# Substitutions in a minibinder against shikimate kinase

The target is shikimate kinase from Bacteroidota.

Target sequence: MRIYVLGYMGSGKTTQGQKLAKKLGLDFYDLDALIEDAAGMKVAEIFAEKGEQHFRELEADVLRGTVLFPDAVIACGGGTPCYYNNMQWMNNRGATVWFHLPPEIIAGRIKKKKAKRPLIAHLPDEEILPFIREKLQERSYFYGKAQFHFDLSEMSVKEIAAGLCEAIPQLR

Starting binder sequence: GQEELEKLAKKIQKRKDEAQDEKEMKMDLYFDLLEEIAKKGGDPKLDKSVKEAYKAFSKEIDPLLEKLQEELEEVEALM

The two are predicted to dock like this:
């Protein structure tokens, strides 16, 4: 059983996805790590040096290669669902799970360490929440097409794993 | 003792999880910045904020994760 985990920043997709995989007895893969293996470069370097179109093409190719992992949780990048019909492809090849958080919680986490984040260090605090809301609104069109939605402010990974086991007979 | 090693491993794992969550947040912010620059017709290779963000990965968060992984392996080898 393949389970694709999606979410915007601050959702903890990788750490929560690893915990989910352990509770379900599945392998775990991080799509960004798979992209890095395929390219021989860090994902930040790929995007900066080769450009967005190249990165998204490589991301889509590596994503489709995940058919080689039949029993796994795969954590996707925040932008992965938004390109090249990736969301539809994942829905046709496995279960899709949106780990979401309220934008207020995400903004609060960003504000706590703002000075350590050069990309937003100069952004006024009052502009952080609107920025997060705008980006999440743009991406939630795609995230909303996930088969399963879980709010991480209300549910533990243990509860999510139990819900998936009840809904997906192959996990029993 | 063995109990003390287990407590230390859990502490290191918690720090590693926190660093991994921070990396995820920084990466998503990085991609959002690159997308905004491209929308405005800019070149990310020339943008100072992109260069500074890339240095934060290579000089700070990635070395921290490597160090924590090594510390965890050393503790687990004694268990």
């Amino acid at each position: 059983m393949r389970i694709y985990v999606l979410g915007y920043m601050g959702s903890g997709k990788t750490t929560q996805g690893q915990k989910l995989a352990k509770k379900l007895g599945l392998d775990f893969y991080d799509l960004d790590a798979l992209i890095e293996d395929a390219a021989g470069m860090k994902v930040a370097e790929i995007f900066a040096e080769k450009g967005e179109q190249h990165f998204r093409e490589l991301e889509a190719d590596v994503l489709r290669g995940t058919v080689l992992f039949p029993d796994a949780v795969i954590a996707c990048g925040g932008g992965t669902p938004c390109y090249y019909n990736n969301m539809q492809w994942m829905n046709n090849r496995g279960a899709t799970v949106w780990f979401h958080l309220p934008p207020e919680i995400i903004a609060g986490r960003i504000k706590k360490k703002k000075a350590k984040r050069p990309l937003i260090a100069h952004l006024p605090d009052e502009e952080i929440l609107p920025f997060i809301r705008e980006k999440l609104q743009e991406r939630s069109y795609f995230y909303g097409k996930a088969q399963f939605h879980f709010d991480l402010s209300e549910m533990s990974v243990k509860e999510i794993a139990a819900g998936l086991c009840e809904a997906i007979p192959q996990l029993r | 003792g063995q109990e003390e090693l287990e407590k230390l491993a859990k502490k290191i794992q918690k720090r590693k999880d926190e660093a991994q969550d921070e990396k995820e947040m920084k990466m998503d912010l990085y991609f959002d910045l690159l997308e905004e620059i491209a929308k405005k017709g800019g070149d990310p290779k020339l943008d100072k904020s992109v260069k500074e963000a890339y240095k934060a990965f290579s000089k700070e968060i990635d070395p921290l994760l490597e160090k924590l992984q090594e510390e965890l392996e050393e503790v687990e080898a004694l268990m």

All structures and binding effects described here come from computation, and none has been measured.

## 1. Q20N + L34M

This candidate comes out about level with the parent sequence in the prediction. Both substitutions lie in the binder's first helix. Gln20 rests against the target's Thr14 and Thr15, while the shorter Asn reaches only Thr14. Met34 meets the target's Phe47 just as Leu did. Each substitution preserves the character of its side chain, which probably explains the indifference. Neither is kept.

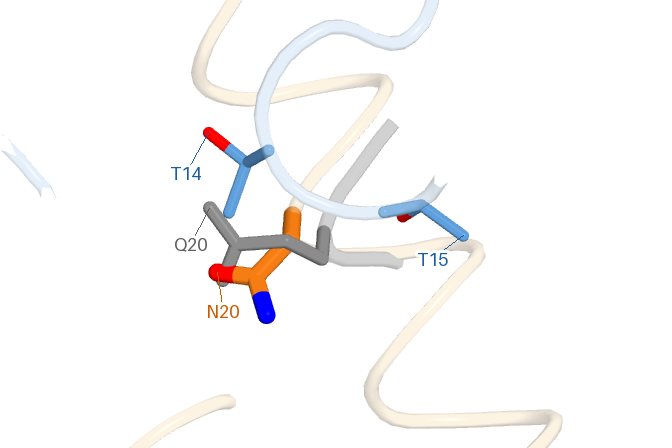
Q20N beside the target's Thr14 and Thr15, with the old side chain in gray, the new one in orange and target residues in blue. Throughout, dashed lines are the polar contacts of just the one model drawn; some don't hold up in repeat predictions, and the text doesn't count them.

## 2. F31Y + L33Q

Predicted binding is essentially unchanged. Tyr31 occupies the same hydrophobic patch as Phe, formed by the target's Val43, Phe47 and Phe55. Further along the first helix, Leu33 gives up its contact with the target's Leu119, and the polar Gln only grazes that residue and its neighbors. The pair seems to be tolerated, though a small gain at one site could conceal a small loss at the other. The parent sequence stays.

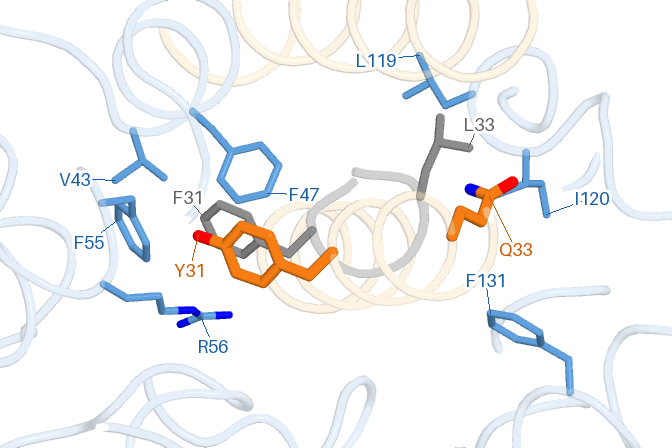
F31Y + L33Q among target residues including Val43, Phe47, Phe55, Leu119 and Phe131.

## 3. E24M + L29H

The pair is predicted to diminish binding sharply. In the parent sequence, Glu24 forms a salt bridge with the target's Lys13 and hydrogen-bonds to the backbone from Gly12 to Thr14, a natural seat for a carboxylate. Leu29 lies against the target's Met9 and Ile120.

The candidate cannot be placed reliably on the target, so there are no new contacts to read. Met cannot supply the charge of Glu, and His brings a polar ring of a different shape into a greasy site. Either could be responsible, and both are discarded.

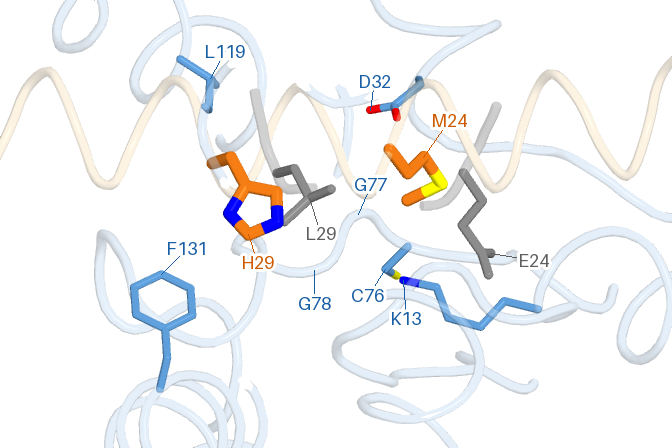
E24M + L29H, with target residues including Lys13, Gly77, Gly78, Leu119 and Phe131.

## 4. M25P

Proline here comes out behind in the prediction. The binder's Met25 nestles among the target's Met9, Arg109, Ile110 and Arg117, whereas the proline variant yields no trustworthy bound arrangement. Proline lacks both the reach of Met and the backbone NH that a helix needs. It plausibly removes a hydrophobic anchor and disturbs the first helix at once, and it is not retained.

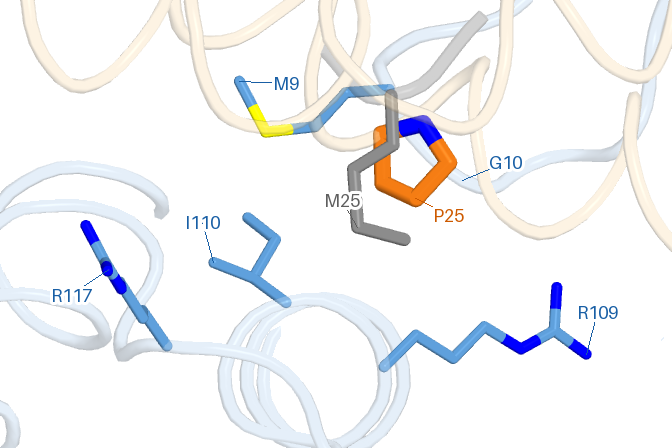
M25P near the target's Met9, Gly10, Arg109, Ile110 and Arg117.

## 5. E22Y + E52P

The prediction shows little difference from the parent sequence. The binder's Glu22 loses its salt bridge to the target's Arg117, but Tyr leans on the target's Lys113 and Lys116 and hydrogen-bonds to the Lys116 backbone. That may be a fair exchange. In the second helix, the binder's Glu52 only brushes the target's Pro118, and its replacement makes no lasting contact. Neither substitution is carried forward.

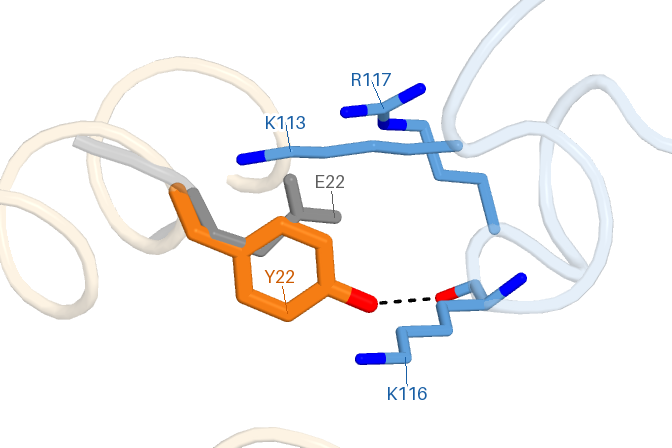
E22Y alongside the target's Lys113, Lys116 and Arg117.

## 6. E35T

This substitution is predicted to boost binding. Glu35, in the binder's first helix, looks well connected, with salt bridges to the target's Arg56 and Arg139 and a hydrogen bond to Tyr83. However, it also sits close to the target's negatively charged Glu52. Thr surrenders those bonds and has only glancing contact with the target's Phe47 and Glu52.

The likely reading is that removing the repulsion is worth more than the lost bonds. An unfavorable approach between the binder's Lys39 and the target's Lys135 also disappears. The candidate becomes the parent sequence.

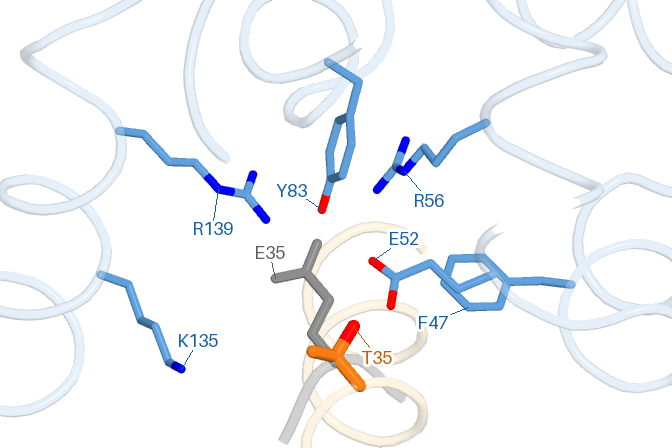
E35T with the target's Phe47, Glu52, Arg56, Tyr83, Lys135 and Arg139.

## 7. Y30W

With Trp at position 30, the candidate falls behind in the prediction. The binder's Tyr30 touches the target's Ala44 and hydrogen-bonds to its backbone. Trp keeps the touch and extends to the target's Phe47 and Leu119, but loses the hydrogen bond. Binder Lys39 also moves back near target Lys135. The extra hydrophobic surface apparently fails to pay for these changes, so Tyr remains.

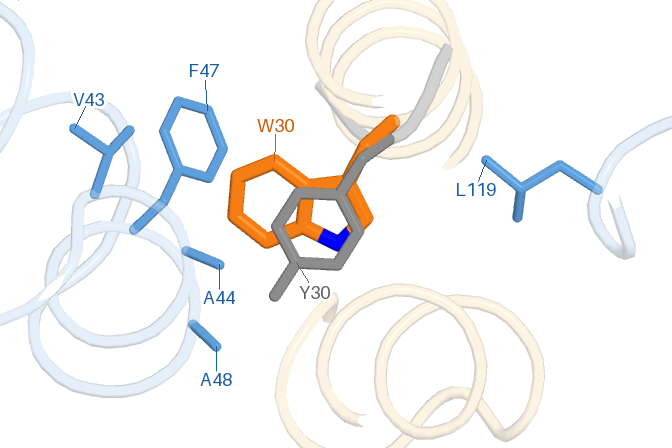
Y30W among the target's Val43, Ala44, Phe47, Ala48 and Leu119.

## 8. D62Y

The model predicts that D62Y diminishes binding. Asp62, in the binder's second helix, is only just in contact with Lys42 in a target loop. Tyr settles against that lysine, and the binder's Glu66 picks up a salt bridge to it. These gains do not explain the result. Losing a negative charge near the lysine may matter, but that is a guess. The parent sequence keeps Asp.

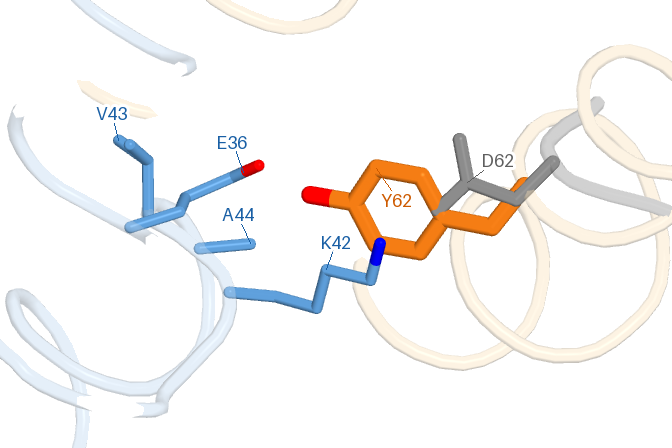
D62Y near the target's Glu36, Lys42, Val43 and Ala44.

## 9. F31W + L34M

Together these come out behind the parent sequence in the prediction. Trp31 contacts the same target residues as Phe, namely Val43, Phe47 and Phe55, and Met34 still meets Phe47, so the contacts offer little explanation. Because L34M appeared in candidate 1 without evident cost, suspicion falls on the indole, which may be too bulky for a patch that accepts Phe or Tyr. Neither substitution is tested alone, however, and both are dropped.

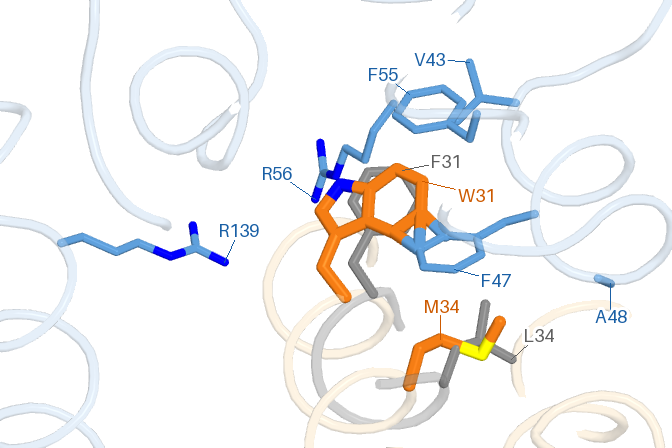
F31W + L34M, with target residues including Val43, Phe47, Ala48 and Phe55.

## 10. Q20T

Predicted binding hardly moves. Thr20 lies against the target's Thr14 and Thr15, as Gln does. Taken with the earlier Asn, this suggests that the binder can use any of several neutral polar side chains here. The parent sequence is unchanged.

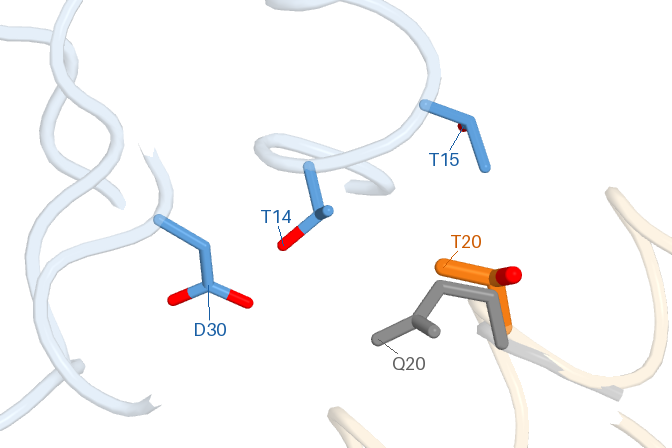
Q20T with the target's Thr14, Thr15 and Asp30.

## 11. M25W + E36D

This candidate comes out far ahead in the prediction. In the parent sequence, Met25 touches the target's Met9, Arg109 and Ile110. Trp retains Met9 and Ile110, presenting a broad, rigid face to these hydrophobic side chains. At binder position 36, the shorter Asp preserves the salt bridge to the target's Lys135 and now also rests against that residue and Phe131.

Fuller burial at position 25 and a snugger fit at position 36 are both plausible, but their contributions cannot be separated, and the contact changes are modest for so large an effect. Both substitutions join E35T in the parent sequence.

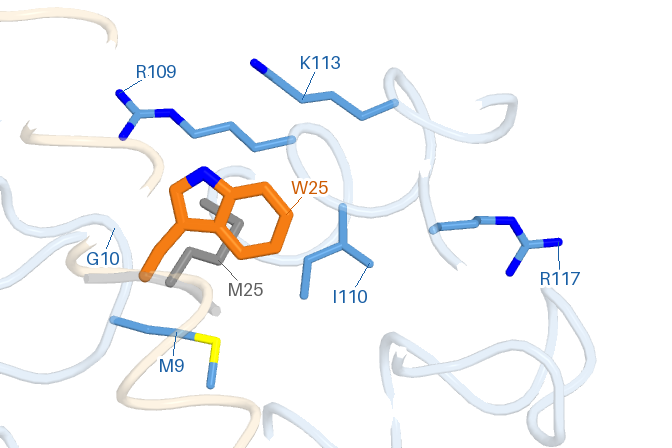
M25W among the target's Met9, Gly10, Arg109, Ile110, Lys113 and Arg117.

## 12. L29I

L29I is predicted to diminish binding greatly. Ile touches the same target residues as Leu, namely Met9, Leu119 and Ile120, so the identity of the partners does not account for the loss. Nearby, the binder's Asp28 loses its hydrogen bond to the backbone of target Gly78, and binder Lys26 slips off target Leu119.

Ile branches closer to the backbone and is less comfortable in a helix, so it may shift how this segment sits. A need for the particular shape of Leu would also fit the His result in candidate 3. Leu stays.

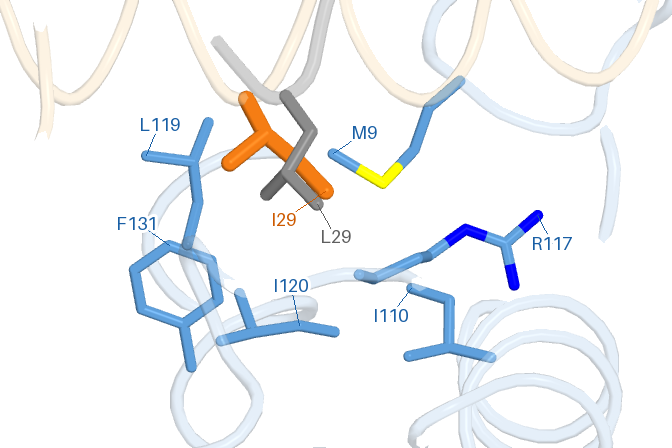
L29I surrounded by the target's Met9, Ile110, Arg117, Leu119, Ile120 and Phe131.

## 13. D21K + L33F

The prediction puts this pair far behind the parent sequence. The binder's Asp21 hydrogen-bonds to the target's Thr15. Lys keeps contact but loses the bond, and it reverses the charge near a lysine-rich target helix. Leu33 now fits among the target's Leu119, Ile120, His122 and Phe131, and Phe retains these apart from His122. The binder's Tyr30 also loses its hold on target Ala44.

Charge reversal, crowding by the larger ring, or both could be at work. Neither substitution is kept.

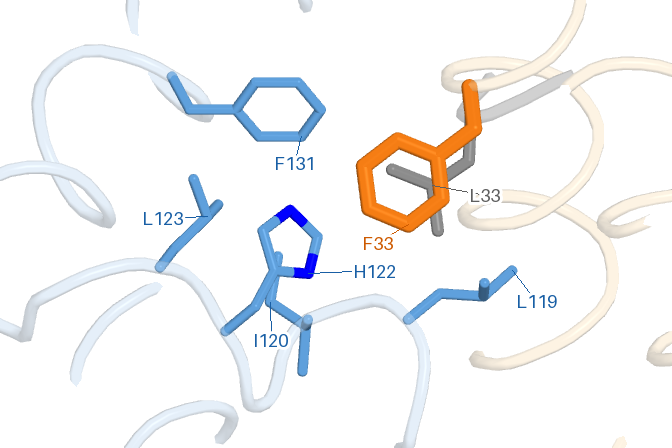
L33F with the target's Leu119, Ile120, His122, Leu123 and Phe131.

## 14. K26M + D28E

These substitutions are predicted to boost binding. The binder's Lys26 touches the target's Leu119, while Met spreads across Arg117, Leu119 and Ile120. An uncharged, hydrophobic chain should suit that surface better than a positive charge beside an arginine. Glu28 preserves the interactions of Asp, a salt bridge to the target's Lys13 and hydrogen bonds to the backbone of Met9 and Gly78.

Binder Trp25 and Leu29 gain contacts as well, although Glu24 and Tyr30 lose hydrogen bonds to the target's Gly12 and Ala44. Met26 shows the more visible change, but the credit belongs to the pair, and both enter the parent sequence.

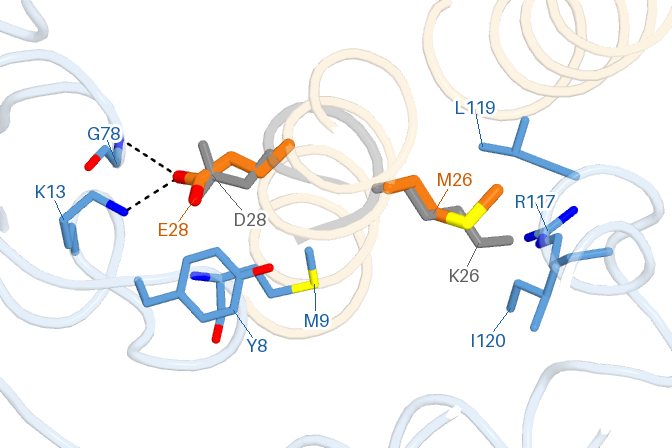
K26M + D28E, with target residues including Met9, Lys13, Gly78, Arg117, Leu119 and Ile120.

## 15. A53L

Leu at position 53 comes out far behind in the prediction. Ala53, in the binder's second helix, sits close against the target's Pro118 and Leu119. Leu loses both and touches Ile120 instead, while the binder's Met26 parts from Leu119. This suggests that the larger side chain has too little room and forces the surfaces to rearrange. Ala is retained.

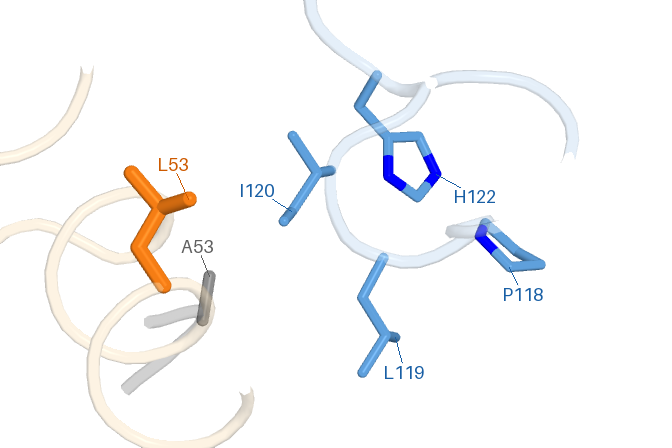
A53L beside the target's Pro118, Leu119, Ile120 and His122.

## The final design

The best design is candidate 14, which carries M25W + K26M + D28E + E35T + E36D. It comes out far ahead of the starting binder in the prediction, and its interface is modelled with confidence.

Final binder sequence: GQEELEKLAKKIQKRKDEAQDEKEWMMELYFDLLTDIAKKGGDPKLDKSVKEAYKAFSKEIDPLLEKLQEELEEVEALM

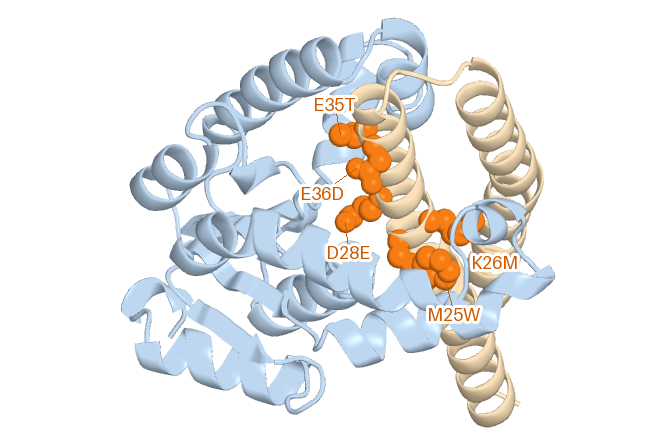
The whole final complex, with the target in pale blue, the binder in pale orange and the side chains that differ from the start as orange spheres.

## What this target wants from a binder

The predictions favor an interface carried mainly by the binder's first helix, with acidic side chains beside a hydrophobic core. Glu24 and Glu28 engage the target's Lys13 and nearby backbone, and Asp21 bonds to Thr15. The binder's Asp32 and Asp36 pair with the target's Arg139 and Lys135. Position 35 does better with neutral Thr, which in the final model hydrogen-bonds to the target's Glu52.

In the core, the favored binder residues are Trp25, Met26, Leu29 and Leu33, which between them cover the target's Met9, Ile110, Leu119, Ile120 and Phe131. Trp25 and Met26 each arrive with a partner substitution, so their individual value is uncertain. Position 31 suits Phe or Tyr against the target's Val43, Phe47 and Phe55, and position 30 prefers Tyr to Trp. On the second helix, the predictions favor a small residue at 53 and Asp at 62, near the target's Lys42. Positions 20, 22 and 34 appear more forgiving.

The predictions argue against proline at 25, Ile at 29 and added bulk at 30 or 53. With less certainty, since they are tested only in pairs, they also discourage losing the acids at 21 and 24, His at 29, Trp at 31 and Phe at 33.